The starting design was a 120-residue nanobody modelled against a two-component system response regulator from Gammaproteobacteria, where it lay across a largely helical surface.

Target: MSDDKSNYSRSGSIKNILIADDSNTERTHLKKILESAGYVVTEAPSGSKAFELAKSNMPDLILLDIIMDDGDGYQTCRKLKRAPETSDIPVIMVSSKQNDVDRKWALKLGALDYIVKPYNDEDLIQRLSEV

Starting binder: DVQLVESGGGLVQPGGSLRLSCAASGDVSSIDSMGWYRQAPGKQRELVATIMRDGDTLYADSVKGRFTISRDNAKNTVYLQMNSLRPEDTAVYYCNALTEGPYYLGDEYWGQGTLVTVSS

Modelled complex:
Amino acid sequence: MSDDKSNYSRSGSIKNILIADDSNTERTHLKKILESAGYVVTEAPSGSKAFELAKSNMPDLILLDIIMDDGDGYQTCRKLKRAPETSDIPVIMVSSKQNDVDRKWALKLGALDYIVKPYNDEDLIQRLSEV
Amino acid sequence: DVQLVESGGGLVQPGGSLRLSCAASGDVSSIDSMGWYRQAPGKQRELVATIMRDGDTLYADSVKGRFTISRDNAKNTVYLQMNSLRPEDTAVYYCNALTEGPYYLGDEYWGQGTLVTVSS
Repeated sequence: MSDDKSNYSRSGSIKNILIADDSNTERTHLKKILESAGYVVTEAPSGSKAFELAKSNMPDLILLDIIMDDGDGYQTCRKLKRAPETSDIPVIMVSSKQNDVDRKWALKLGALDYIVKPYNDEDLIQRLSEV
Repeated sequence: DVQLVESGGGLVQPGGSLRLSCAASGDVSSIDSMGWYRQAPGKQRELVATIMRDGDTLYADSVKGRFTISRDNAKNTVYLQMNSLRPEDTAVYYCNALTEGPYYLGDEYWGQGTLVTVSS
């Protein structure tokens, strides 16, 4: 069955990124970083809006903050990975939580990777180029 | 649609033990995972332990080997056995549940919390 292109997901084909963070400051900072690297960015201020936009816009990648006011990003990640229409979109968690259990929980819920804030802008872009 | 009620908190000496209970009611068949979080004064709420529907568990490193999460499916109750308690474990402990719903529209539920005080 294996799709060889899906097995080589490290291509530079990502163009459209959805970012979900309820902090206007952090979301704006991340948007600027991504846009200056050439990505097209869709913003969600909440997990529920992120889920709606993921379904309607079908981004190539989702960057999702764990700490959001309408619930933990863990639940949003879980919904995205369980819904057939969004389950193939890679999700990377971006969070100030540094505990190993938070990383393990995110991965168990289906996240591709886990990035701890604060991040170095260049390191972030490098990691996204390797997706 | 899901209510969570914690119990078992209290005052205990360092080195002591407590067992927390979280009884779920309402639409309990929709619950996919349950867990415990804690929040000490002035700190962010932190994940302590989780148990999935299939029995898989995860623990924070700070509690691994001292705390055990378990579930009684007949009673829809999750337990946190806390041994070798330290003053650093002092916090309000919250029960959490993640549910499944139609069209993948599950929700997250929290209990009211139960206070654990480890007095040195």

Residues are numbered sequentially along each chain, without an antibody scheme. All structures and binding effects described here were predicted by computation, not measured in a laboratory.

The binder's Leu47, Thr50, Met52 and Leu58 gathered around the target's Trp105. Its Asp32, Asp56 and Glu100 formed salt bridges with the target's Arg78, Lys108 and Arg82, respectively. This design was the first reference, the best so far, on which each mutant was built and against which it was judged.

## Positions 50, 52 and 98

The p.Thr50Trp/p.Met52Ala/p.Leu98His mutant was predicted to bind worse than the reference. In CDR2, Thr50 and Met52 had rested on the target's Trp105, while Leu98 in CDR3 had met its Gln75 and Arg78. The mutant could not be placed reliably, and the effects of added bulk, a shortened chain and a polar ring could not be separated.

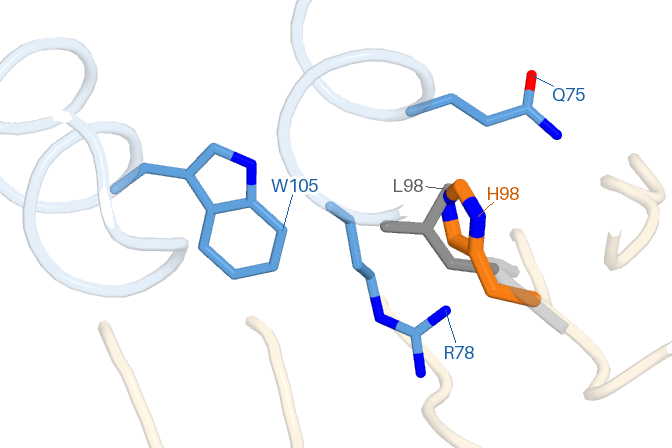
The p.Leu98His swap beside the target's Gln75, Arg78 and Trp105, with the old side chain gray, the new one orange and target residues blue. In every panel, a dashed line is a polar contact in that particular model; the text counts only contacts that most of the models share.

## Position 50

Carrying p.Thr50Met, the binder underperformed the reference in the prediction. Its pose was uncertain, but the compact threonine may have fitted against the target's Trp105 more easily than a long, flexible methionine.

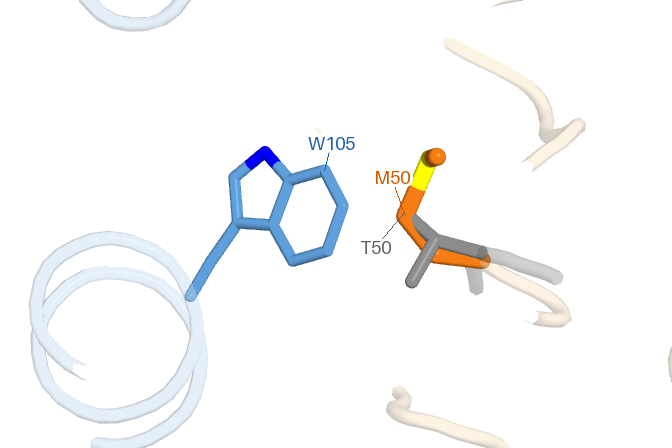
The p.Thr50Met swap beside the target's Trp105.

## Positions 32, 99 and 100

With p.Asp32Gly/p.Thr99Arg/p.Glu100Leu, the computed interaction was far weaker. The swaps removed the acids in CDR1 and CDR3 that had paired with the target's Arg78 and Arg82. They also put a positive charge at binder position 99, whose backbone had hydrogen-bonded to Arg78. Poorer charge complementarity was a plausible cause, though no dependable pose emerged to confirm it.

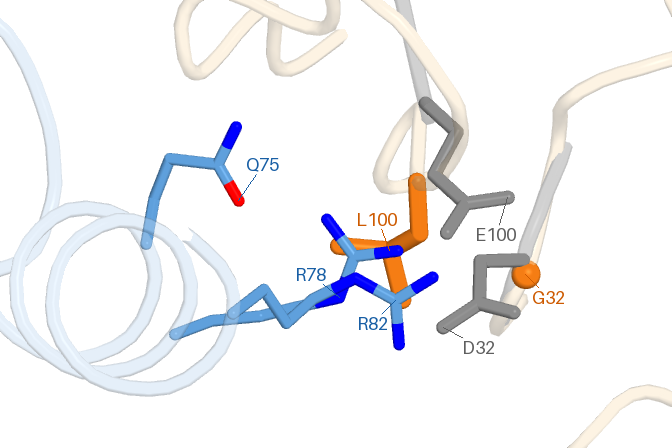
The p.Glu100Leu and p.Asp32Gly swaps, laid onto the earlier pose, with the target's Gln75, Arg78 and Arg82.

## Position 105

Taking on p.Leu105Phe brought a predicted loss of binding. The binder's Leu105, in CDR3, had only grazed the target's Lys79. That light contact did not explain the loss, and the ring's placement remained uncertain.

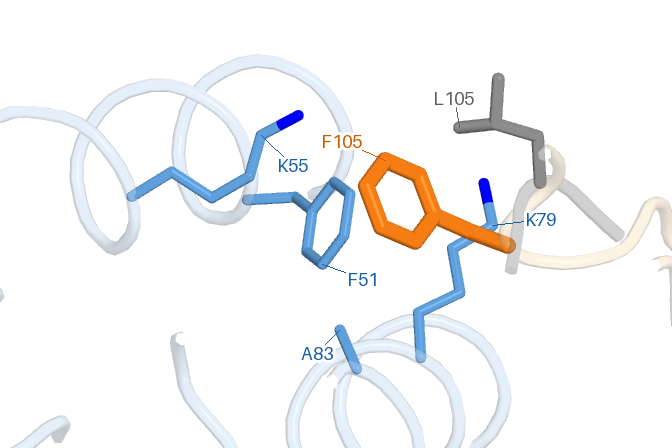
The p.Leu105Phe swap, laid onto the earlier pose, with the target's Phe51, Lys55, Lys79 and Ala83.

## Position 52

The p.Met52Val mutant was expected to bind worse. Methionine had reached both Trp105 and Lys108 of the target, a span that short, branched valine might not cover. Without a trustworthy pose, this remained an inference.

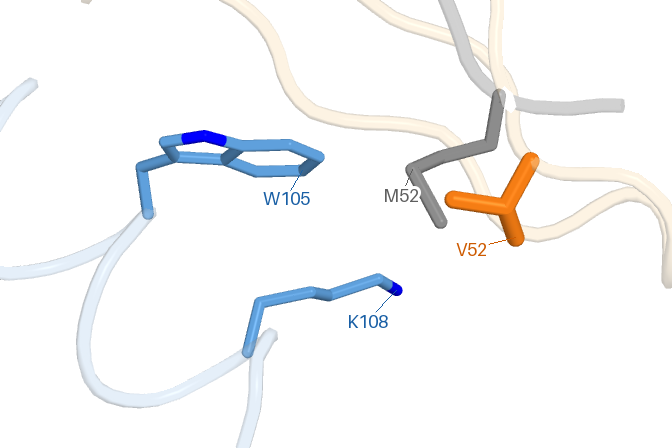
The p.Met52Val swap beside the target's Trp105 and Lys108.

## Position 98

The binder bearing p.Leu98Phe outperformed the reference in the model. Phenylalanine kept leucine's contacts with the target's Gln75 and Arg78 and also reached its Tyr74 and Trp105. The broad ring probably filled this partly aromatic site more completely. This mutant became the reference.

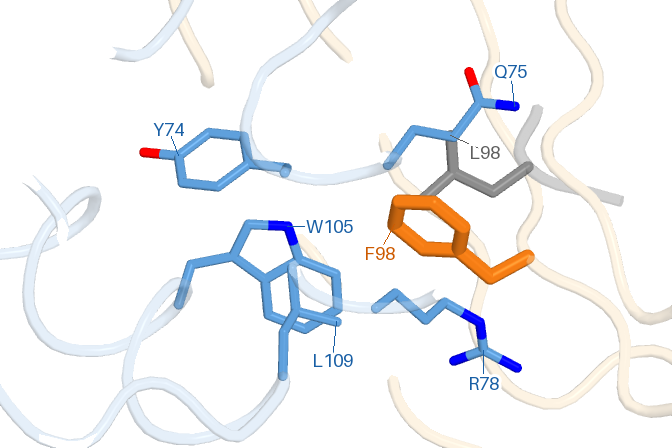
The p.Leu98Phe swap among the target's Tyr74, Gln75, Arg78, Trp105 and Leu109.

## Positions 98, 103 and 104

Carrying p.Phe98Ile/p.Tyr103Leu/p.Tyr104Arg, the binder formed a far weaker predicted interaction. CDR3 lost the ring at 98 and also Tyr104, which had lain on the target's Phe51, Arg82, Ala83 and Pro84; Tyr103 had made no lasting contact. Lost packing and a new positive charge near Arg82 might both have mattered, but the pose was unresolved and no swap was isolated.

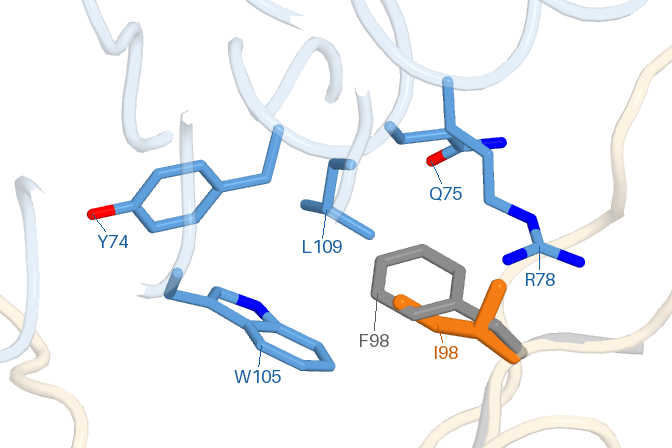
The p.Phe98Ile swap, laid onto the earlier pose, with the target's Tyr74, Gln75, Arg78, Trp105 and Leu109.

## Position 104

Introducing p.Tyr104Leu left predicted binding about the same. Leucine gave up the tyrosine's broad contact and merely brushed the target's Arg82. Meanwhile, the binder's Gln44 and Leu105 settled against the target's Ile67 and Lys79, respectively, perhaps compensating. The reference kept its tyrosine.

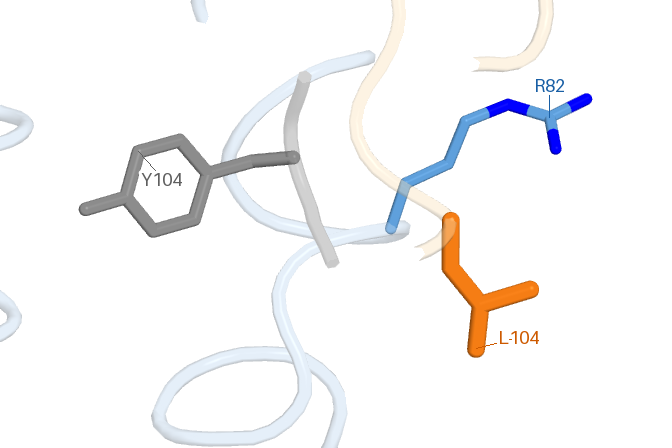
The p.Tyr104Leu swap by the target's Arg82, with the old binder laid onto the new pose.

## Position 103

The p.Tyr103Phe mutant was computed to bind worse. It lacked only a hydroxyl, on a residue with no persistent target contact, and its own pose was unreliable. The contacts offered no explanation.

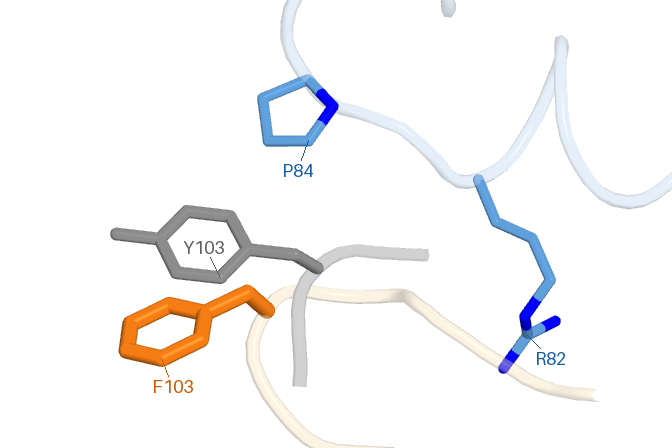
The p.Tyr103Phe swap, laid onto the earlier pose, with the target's Arg82 and Pro84.

## Positions 100, 103 and 108

With p.Glu100Asp/p.Tyr103Asp/p.Glu108Gln, the binder surpassed the reference in predicted binding. Its Asp100 formed salt bridges with both Arg78 and Arg82 of the target, where glutamate had paired only with Arg82. The binder's Glu108 had sat near the target's like-charged Asp72, whereas neutral Gln108 packed against the target's Gln75. Binder Asp103 made no stable contact, and framework Gln44 came to rest on the target's Ile67.

Better charge matching probably helped, although no single swap could be credited. All three were carried forward.

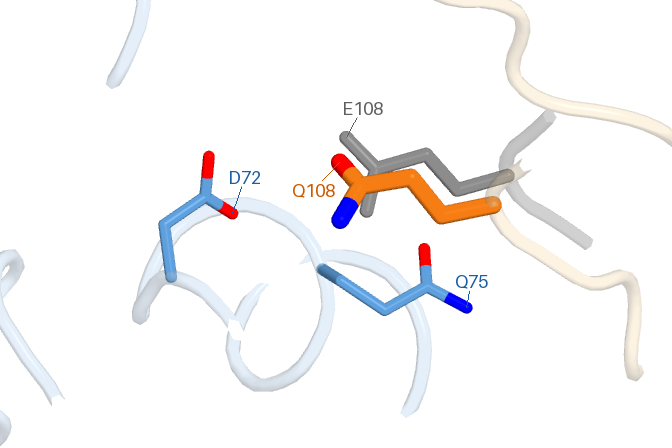
The p.Glu108Gln swap beside the target's Asp72 and Gln75.

## Position 58

Carrying p.Leu58Tyr, the binder made a weaker modelled interaction. This CDR2 side chain stayed on the target's Trp105 but exchanged its Lys104 for its Lys108. Elsewhere, binder Asp32 gained a salt bridge to target Arg82, while binder Gln44 left target Ile67. The larger ring may have shifted how the nanobody sat.

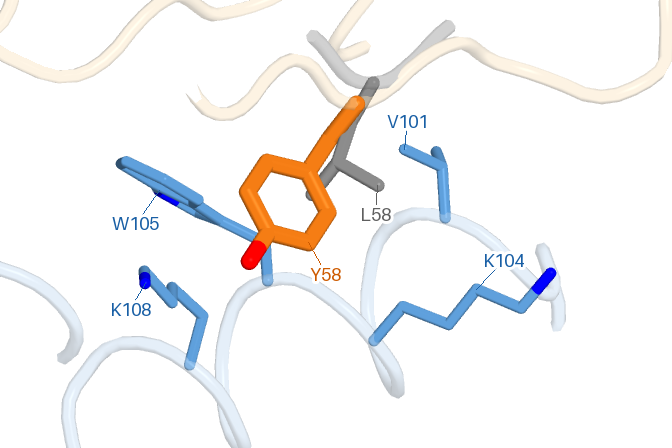
The p.Leu58Tyr swap among the target's Val101, Lys104, Trp105 and Lys108.

## Position 106

Adopting p.Gly106Glu gave a predicted improvement in binding. The glycine's backbone hydrogen bond to the target's Gln75 disappeared, and glutamate found no steady partner. The binder's Phe98, however, now reached the target's Leu109. Binder Asp100 lost its salt bridges, but it and Gly101 made backbone hydrogen bonds to the target's Arg82.

The benefit therefore seemed indirect, perhaps because replacing a flexible glycine reshaped CDR3. This mutant became the reference.

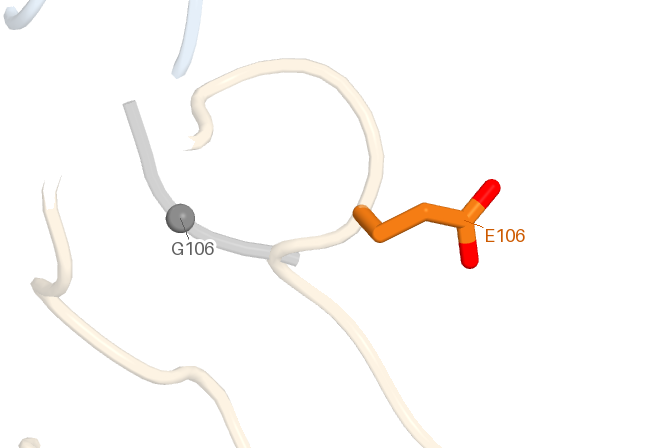
The p.Gly106Glu swap, with the old binder laid onto the new pose and no target residue close enough to be drawn.

## Position 107

The p.Asp107Ser mutant was predicted to bind far worse. In the reference, this CDR3 aspartate hydrogen-bonded to the target's Gln75 and formed salt bridges with its Arg78 and Arg82. Serine, short and uncharged, retained only a faint contact with Gln75. The carboxylate thus appeared to anchor the loop against the arginines.

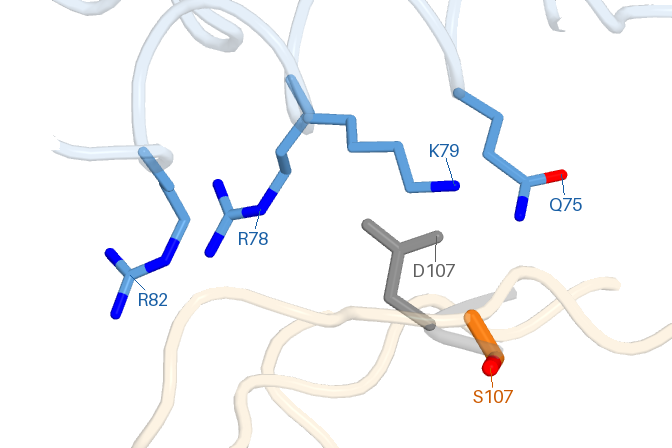
The p.Asp107Ser swap among the target's Gln75, Arg78, Lys79 and Arg82.

## Position 58 with valine

Bearing p.Leu58Val, the binder fell short of the reference in the prediction. Valine touched the target's Val101, Lys104 and Lys108 but lost Trp105, and binder Ala60 also met Val101. In CDR3, Asp100 regained its salt bridges but lost its backbone bond to the target's Arg82, while Asp107 lost its bridge to that arginine. Leucine, which spanned the target's Lys104 and Trp105, seemed a better fit than either tyrosine or valine.

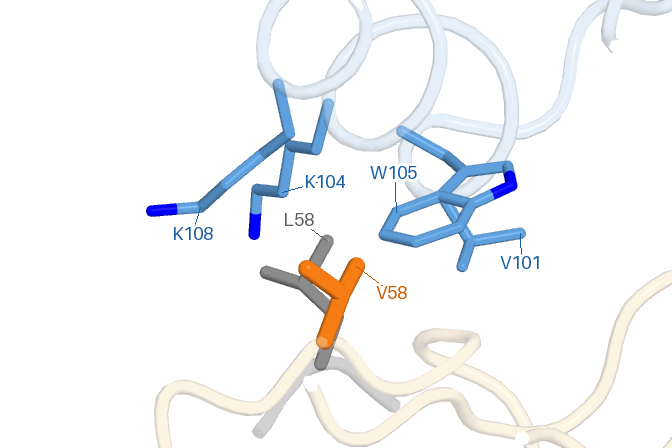
The p.Leu58Val swap among the target's Val101, Lys104, Trp105 and Lys108.

## Position 98 revisited

Carrying the reversion p.Phe98Leu, the binder formed a weaker computed interaction. Leucine kept the target's Arg78 and Trp105 but no longer reached its Tyr74, Gln75 or Leu109, and binder Asp107 lost its hydrogen bond to Gln75. The ring's apparent advantage thus persisted in the altered loop.

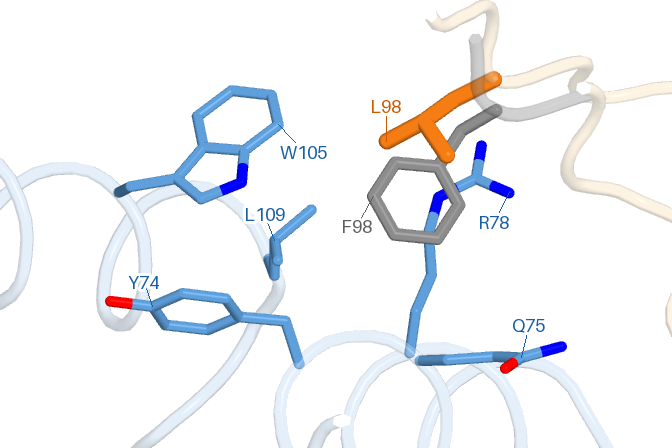
The p.Phe98Leu swap among the target's Tyr74, Gln75, Arg78, Trp105 and Leu109.

## The final design and what the target favored

The best design overall carried p.Leu98Phe/p.Glu100Asp/p.Tyr103Asp/p.Gly106Glu/p.Glu108Gln, all in CDR3. It was predicted to bind far better than the start, with moderate confidence in the modelled interface.

Final binder: DVQLVESGGGLVQPGGSLRLSCAASGDVSSIDSMGWYRQAPGKQRELVATIMRDGDTLYADSVKGRFTISRDNAKNTVYLQMNSLRPEDTAVYYCNAFTDGPDYLEDQYWGQGTLVTVSS

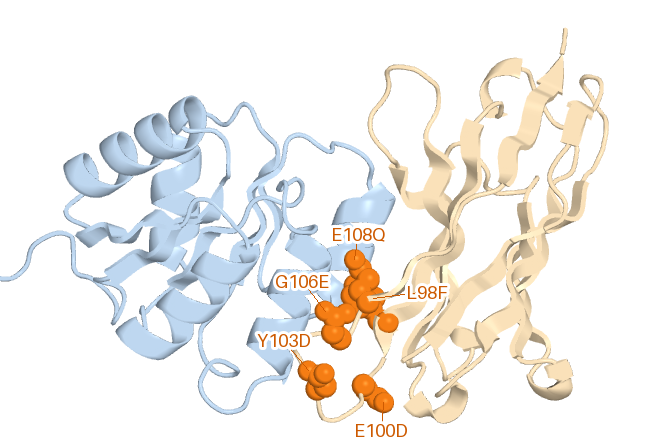
The final complex, with the target pale blue, the binder pale orange and side chains that differ from the start as orange spheres.

The predictions favored close packing around the target's Trp105. Binder position 98 did best with phenylalanine, which also reached the target's Tyr74 and Leu109. Alongside it, the binder's compact Thr50, long Met52 and medium-sized Leu58 were preferred to every replacement tried.

They also favored acids facing the target's basic residues. The binder's Asp107, opposite Arg78 and Arg82, had the clearest support, while its Asp32 and Asp56 paired with Arg78 and Lys108. Glutamate at binder position 106 helped, apparently indirectly. Aspartates at 100 and 103 and neutral glutamine at 108 were supported only as a group, and position 104 tolerated leucine as well as tyrosine.

The changes to avoid, by these predictions, were removing the binder's charge at 107 or its ring at 98, resizing its CDR2 side chains around the target's Trp105, and placing phenylalanine at binder position 103 or 105.